User: What is the target, and where does the binder sit on it?

Reply: The target is an alpha/beta fold hydrolase from Actinomycetes, or possibly one domain of it. The site is broad, covering an exposed strand near the N-terminus and several neighboring helices and loops.

User: Here are the starting sequences.

Target: PDLVRRLVPVAGLSHPGDEYVRQLITTWLGLTSDPDAFGRLGTLTACSPQFLNAIGHEAAEQTHGFMRPTDARLRQLDLVQRLDVRDLLPRISAHTLVIGCTRDQTIPVENHREFARAIPGAEYAELDTGHVAMMERPDEFTKLVRDFLDRP

Binder, a 69-residue minibinder: MDEFRFIFGDDIEEVDVDDDGIEEFRVAIDPDRRLRILVSRFSILIIEEPDDPDDPEFQRELPFFRRLL

Here is the predicted structure of the unmutated complex.
Amino acid sequence: PDLVRRLVPVAGLSHPGDEYVRQLITTWLGLTSDPDAFGRLGTLTACSPQFLNAIGHEAAEQTHGFMRPTDARLRQLDLVQRLDVRDLLPRISAHTLVIGCTRDQTIPVENHREFARAIPGAEYAELDTGHVAMMERPDEFTKLVRDFLDRP
Amino acid sequence: MDEFRFIFGDDIEEVDVDDDGIEEFRVAIDPDRRLRILVSRFSILIIEEPDDPDDPEFQRELPFFRRLL
């Protein structure tokens, strides 16, 4: 039996083929010997422009240090270029809420919408944030998730 | 990552992480309910845990969900 009853995918990508994502990943993998540039690209694509302006220069400078080109991250970047889950999404039986991020500069929001359409019966909601919605709008993100989990 | 700690407070714990780069956390949202959160470079998957997360059936489902990331 399926013990997972509720599922909330955020900012999902179902297949390779988005040229924006391909160009981003290729660029990112080309920066592995320049950890500062690697991290800055991570910050630039993870955060919406409005969020970067809201937190300011000093805070933004501190975020790129969290995105070092570790072996695990490089494997994930390589994997996402081949990741194709379109055959898996229709098999999800859990009650699902997909959250899309309209200002996402890592994975364009149409990919989140496509991800949602592939899951039977999924609900779909959008937040006006970049990729890391929970950092940008924590109260809205939390309310969206809790409201979903609290439904009968 | 620590952003979930900010949102859900002190009731978060990191679960063992496979060397595939996917971070896994358990977060208590109520005394009786927990979430399992899988975080990759590109996406996040929040899973409502069953009452017994050590149930072999749940443990067999987790690899399917990890493949979505």

How much of what follows is measured?

Reply: Nothing, since every structure and outcome here is a model's prediction, untested by experiment. Each variant is built on the working design, the best so far, and compared with it.

User: What happens with L35S and L45I in the binder?

Reply: This variant scores below the starting design, so both mutations are dropped. Binder L35, on strand 3, rests against target L149, which the small, polar serine only grazes. On strand 4, isoleucine keeps L45's contacts with target L7 and P9. Lost hydrophobic contact at position 35 is a plausible cause, but the two mutations are not separated.

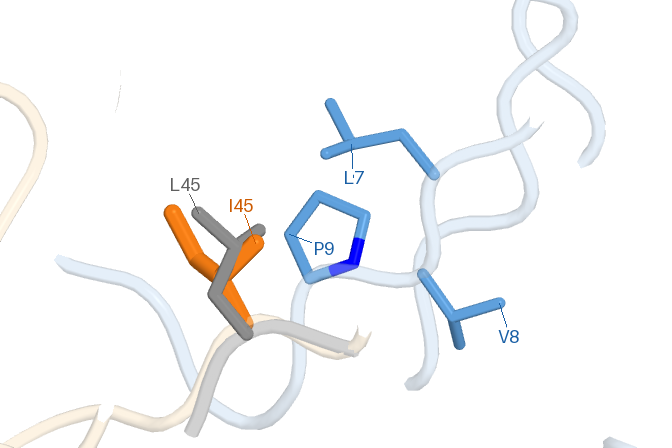
Binder L45I beside target L7, V8 and P9, with the old side chain in gray, the new one in orange and target residues in blue. These views use one predicted model apiece and draw its polar contacts as dashes; the text follows the consensus of the predictions, so the two can differ.

User: What about D30F?

Reply: It is a poorer predicted binder and is not kept. Binder D30, on strand 2, forms a salt bridge with target R146, though it also lies near the like-charged target D150. Phenylalanine removes that repulsion and lies against R146, but cannot pair with its charge. The salt bridge seems to be worth more than the ring's contact.

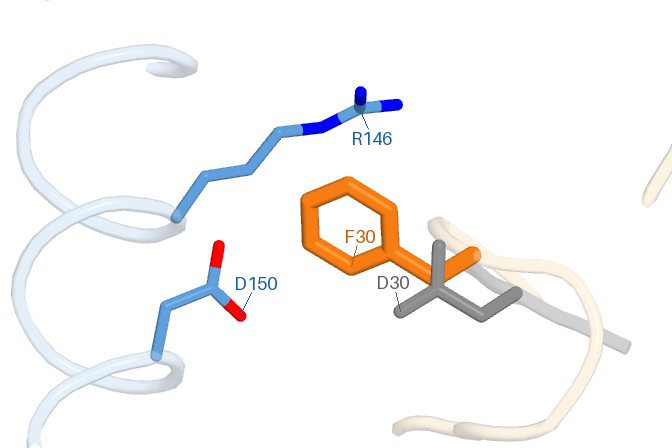
Binder D30F with target R146 and D150.

User: And D20N?

Reply: The variant scores above the starting design and becomes the working design. Binder D20, in a loop, only brushes target Q76. With asparagine there, the backbone hydrogen-bonds to Q76 and the residue meets target L79. A neutral amide may settle beside a leucine more easily than a carboxylate does, particularly in a loop already rich in acids.

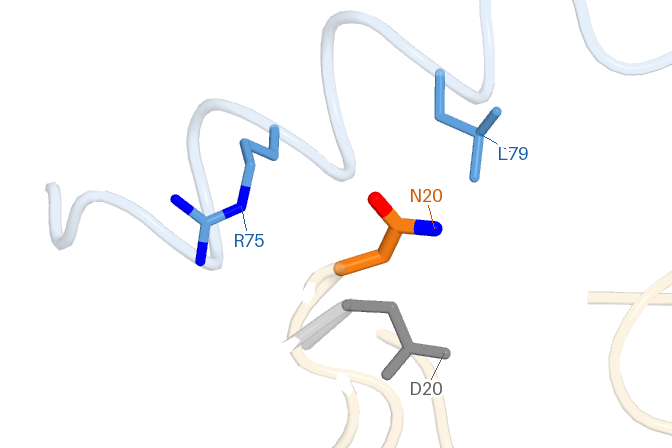
Binder D20N with target R75 and L79.

User: How does L45G fare?

Reply: It scores far below the working design and is discarded. Binder L45 covers target L7 and P9, whereas glycine makes only glancing contact with target V8 and P9. The neighboring binder residues 44 and 46 hydrogen-bond to the target's strand, backbone to backbone. Glycine probably both strips away hydrophobic cover and loosens the strand that makes this pairing.

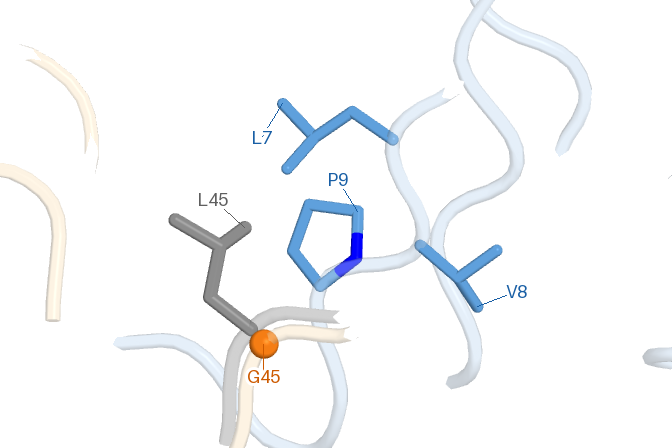
Binder L45G with target L7, V8 and P9.

User: What does D2F in the binder's first helix do?

Reply: The score is essentially unchanged, so aspartate stays. Binder D2 hardly reaches target F66, while phenylalanine lies against both F66 and M135 of the target. The chemistry looks suitable, yet the added contact brings no predicted gain, perhaps because the tip of the helix is too mobile to profit.

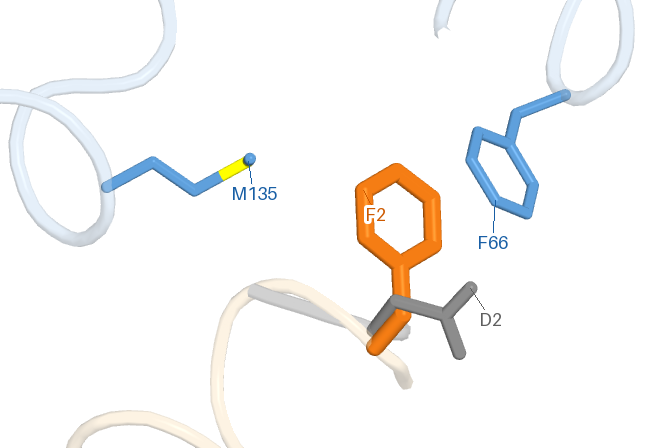
Binder D2F with target F66 and M135.

User: What if R33 becomes lysine?

Reply: R33K scores level with the working design and is not adopted. Binder R33, on strand 3, makes a salt bridge with target D150 and a hydrogen bond to the backbone of target L149, but sits near the positive target R146. Lysine only skims L149 and D150. Either the lost attractions and the relieved repulsion cancel, or none of them matters much.

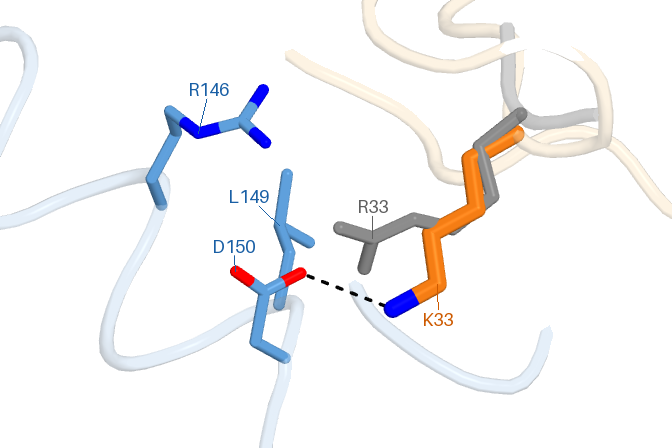
Binder R33K with target R146, L149 and D150.

User: How about I29G together with D55K?

Reply: The pair makes a poorer predicted binder, and neither is retained. Binder I29 hydrogen-bonds through its backbone to target R146, and binder D55, in a loop, touches target L3. Neither replacement keeps a consistent contact with the target. Glycine has the same backbone groups, so the missing bond may reflect a looser strand 2, but either mutation could account for the drop.

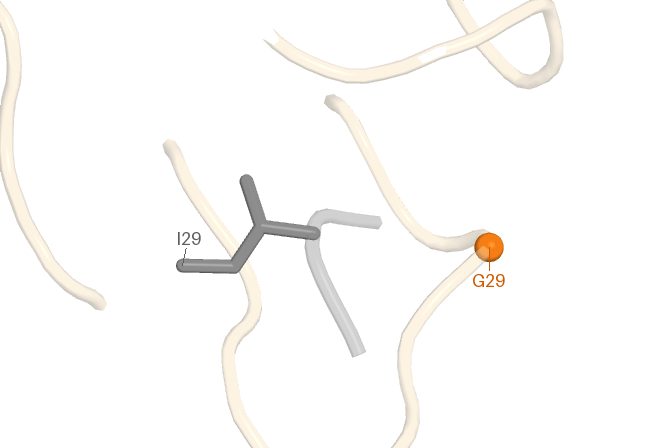
Binder I29G, with the old binder laid onto the new pose and no target residue near enough to be drawn.

User: And I22H with R33I?

Reply: This variant scores about the same, leaving the working design as it is. On binder strand 2, histidine makes fuller contact with target Q76 than I22 does. Isoleucine at binder position 33 trades arginine's charged and hydrogen-bonding interactions for nonpolar contact with target L149. Together with R33K, this suggests that the salt bridge to target D150 is dispensable.

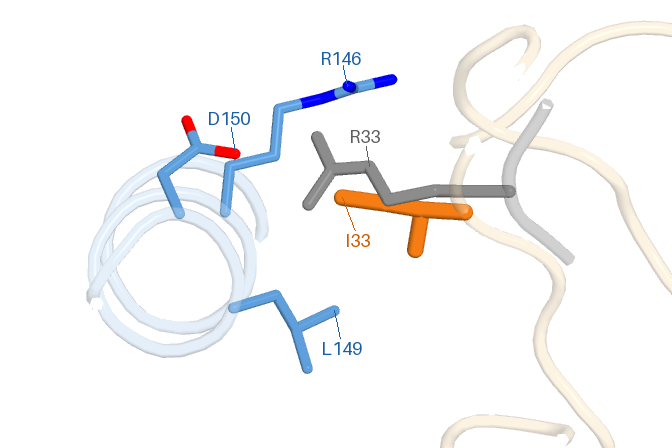
Binder R33I with target R146, L149 and D150.

User: What comes of F42Y and F64H?

Reply: They score below the working design and are set aside. Binder F42, in a loop, nestles among target I25, Q76, L77, V80 and T106. Tyrosine loses I25 and T106 and picks up target W28. On helix 2, binder F64 lies against target L88, R91 and I92, while histidine only grazes L88. Both mutations bring polarity to largely hydrophobic surroundings, so either could be responsible.

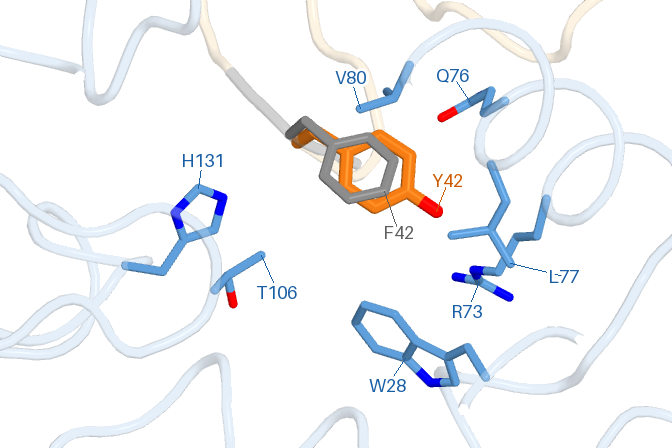
Binder F42Y with target W28, R73, Q76, L77, V80, T106 and H131.

User: What about I22F plus R41N?

Reply: There is no real change in score, and neither is carried forward. Phenylalanine at binder position 22 reaches target Q76 and L79. Binder R41, a loop residue, touches target W28 and hydrogen-bonds to target G42, Q76 and H131. Asparagine keeps the backbone bond to Q76 and forms a hydrogen bond with target R73 in place of the others. The new contacts may simply offset those lost.

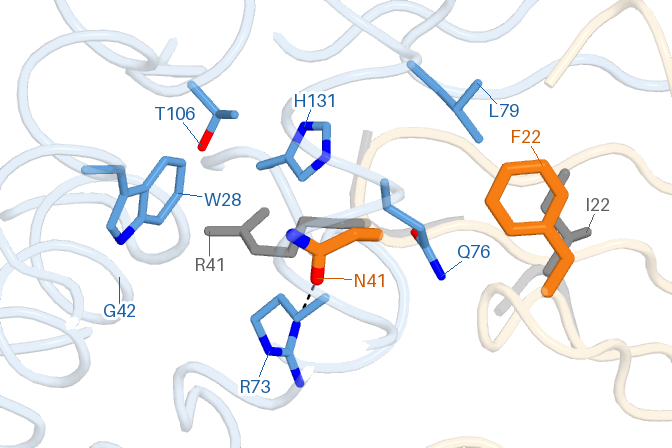
Binder R41N and I22F with target W28, G42, R73, Q76, L79, T106 and H131.

User: How does F42L do alone?

Reply: It is a poorer predicted binder, so phenylalanine remains. Leucine keeps the backbone hydrogen bond to target H131 and touches target V80 and I107, but loses the ring's contacts with target I25, Q76, L77 and T106. Binder R41 also loses its bonds to target G42 and H131. Being hydrophobic is apparently not enough here, and the side chain's shape may affect how the loop sits.

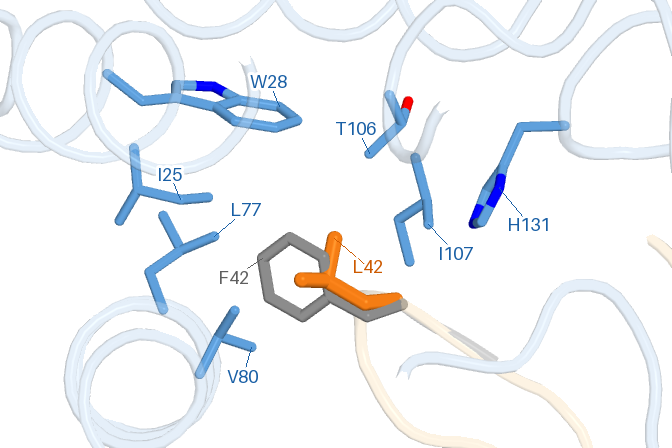
Binder F42L with target I25, W28, L77, V80, T106, I107 and H131.

User: What is the effect of E61G?

Reply: The variant scores below the working design and is dropped. Binder E61, on helix 2, lies against target D2 and L3 and hydrogen-bonds to the backbone of target L3 and V4. Glycine maintains none of this and also tends to weaken helices. The glutamate's hold on the target's N-terminal segment seems to outweigh any repulsion from target D2.

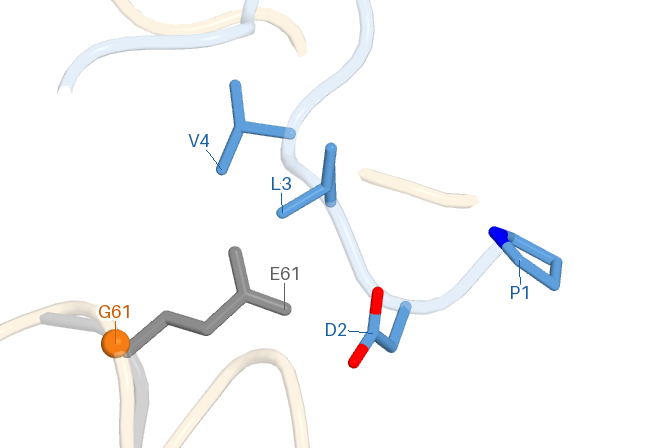
Binder E61G with target P1, D2, L3 and V4.

User: And F42V?

Reply: It scores on a par with the working design, which keeps F42. Valine gives up most of the ring's contacts, touching target L13, V80 and I107 instead. Its backbone now hydrogen-bonds to that of target G12, and binder S43 bonds to the backbone of target V10. This extension of the strand pairing, not seen with leucine or tyrosine, may compensate for the missing ring.

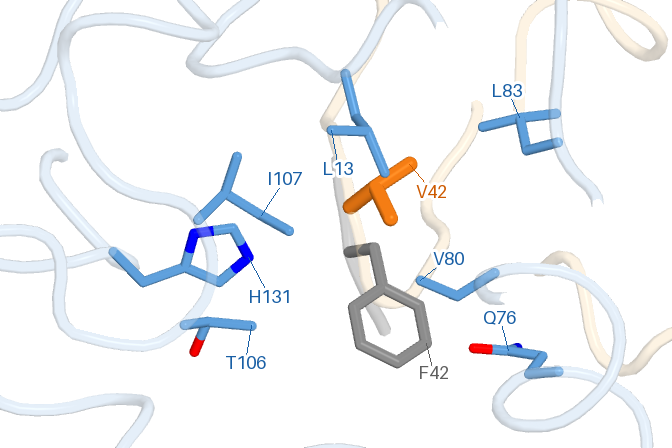
Binder F42V with target L13, Q76, V80, L83, T106, I107 and H131.

User: What do S40D and I44L give?

Reply: The result is neither a better nor a poorer predicted binder, and both are left out. On binder strand 3, aspartate makes fuller contact with target Q76 than S40 does. Leucine preserves I44's backbone pairing with target V10 and its contacts with target V10 and M134. Binder R41 gains contact with target A46 and a hydrogen bond to target T106, without evident benefit.

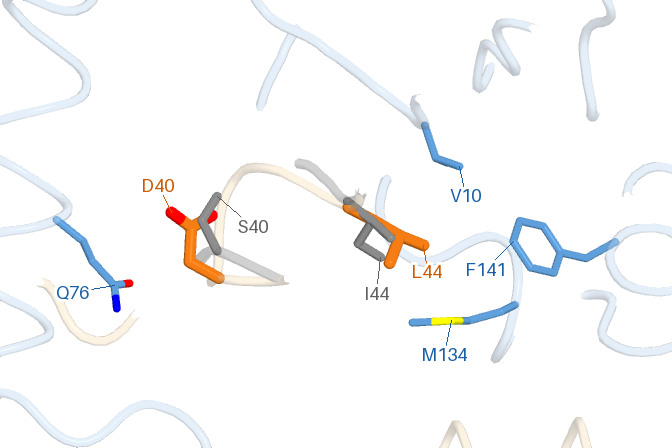
Binder I44L and S40D with target V10, Q76, M134 and F141.

User: How about D2Q and R41G in the binder?

Reply: The score holds steady, and the working design stands. Glutamine at binder position 2 rests against target F66. Glycine at 41 keeps the backbone bond to target Q76 but loses target W28, G42 and H131, while binder F42 picks up W28. Taken with R41N, this suggests that the arginine side chain is not essential.

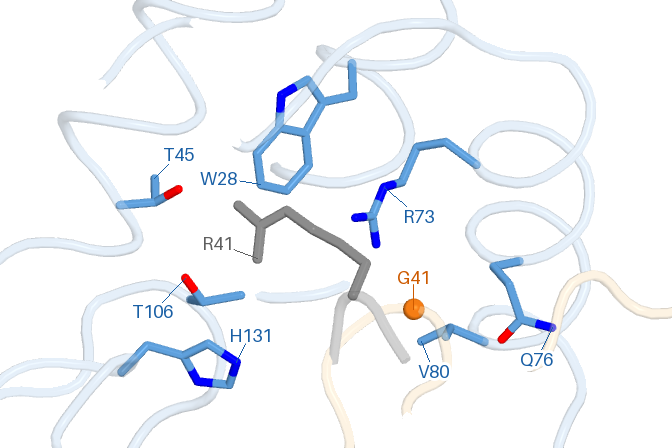
Binder R41G with target W28, T45, R73, Q76, V80, T106 and H131.

User: What happens with S40T and I44T?

Reply: This is a better predicted binder, and it becomes the working design. Binder T40 contacts target Q76 more fully than serine does. Binder T44 keeps the backbone pairing and contact with target V10 but no longer reaches target M134. Binder R41 gains target A46, R73 and T106, while the backbone bonds from binder N20 to target Q76 and from binder F42 to target H131 disappear.

Similar gains accompany S40D with I44L, so the contacts do not fully explain the improvement. Threonine is beta-branched and suits strands, which may help, but neither mutation can be credited alone.

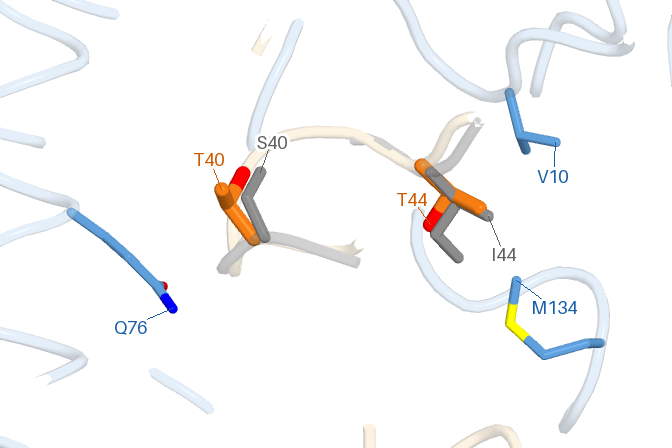
Binder I44T and S40T with target V10, Q76 and M134.

User: Which design is best overall?

Reply: The one carrying D20N, S40T and I44T. It scores far above the starting design, and its interface is predicted with confidence.

Final binder: MDEFRFIFGDDIEEVDVDDNGIEEFRVAIDPDRRLRILVTRFSTLIIEEPDDPDDPEFQRELPFFRRLL

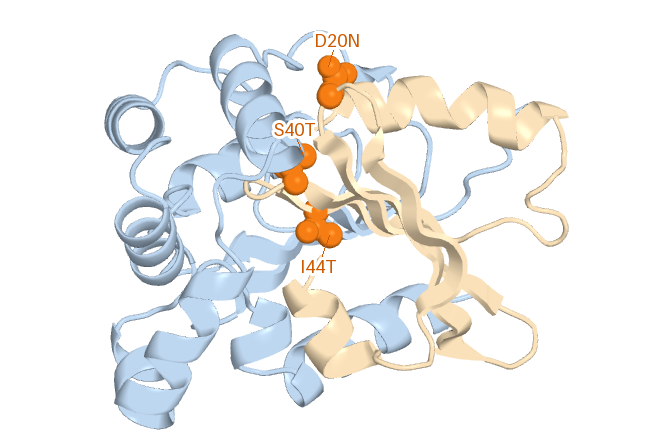
The whole final complex, with the target in pale blue, the binder in pale orange and the side chains that differ from the start as orange spheres.

User: So what does this target want from a binder?

Reply: The predictions favor a binder strand that pairs with target R6, V8 and V10 through binder positions 48, 46 and 44, with a substantial hydrophobic side chain at 45 covering target L7 and P9. They also favor an acid at binder position 30 facing target R146, glutamate at 61 holding the backbone of target L3 and V4, asparagine over aspartate at 20, and threonines at 40 and 44 as a pair. At binder position 42, phenylalanine suits the pocket around target I25, L77 and V80, although valine does about as well through different contacts.

Binder L35 against target L149 and binder F64 against target L88 and I92 look worth keeping hydrophobic, though each is changed only alongside another mutation. Binder F4 and I7 cover the patch around target M134 and F141, but no variant tests them. Binder positions 2, 22, 33 and 41 appear tolerant, and extra contact there brings no predicted gain by itself.

The predictions disfavor glycine at binder position 45 above all, along with glycine at 61, leucine at 42 and trading the salt bridge at 30 for an aromatic ring.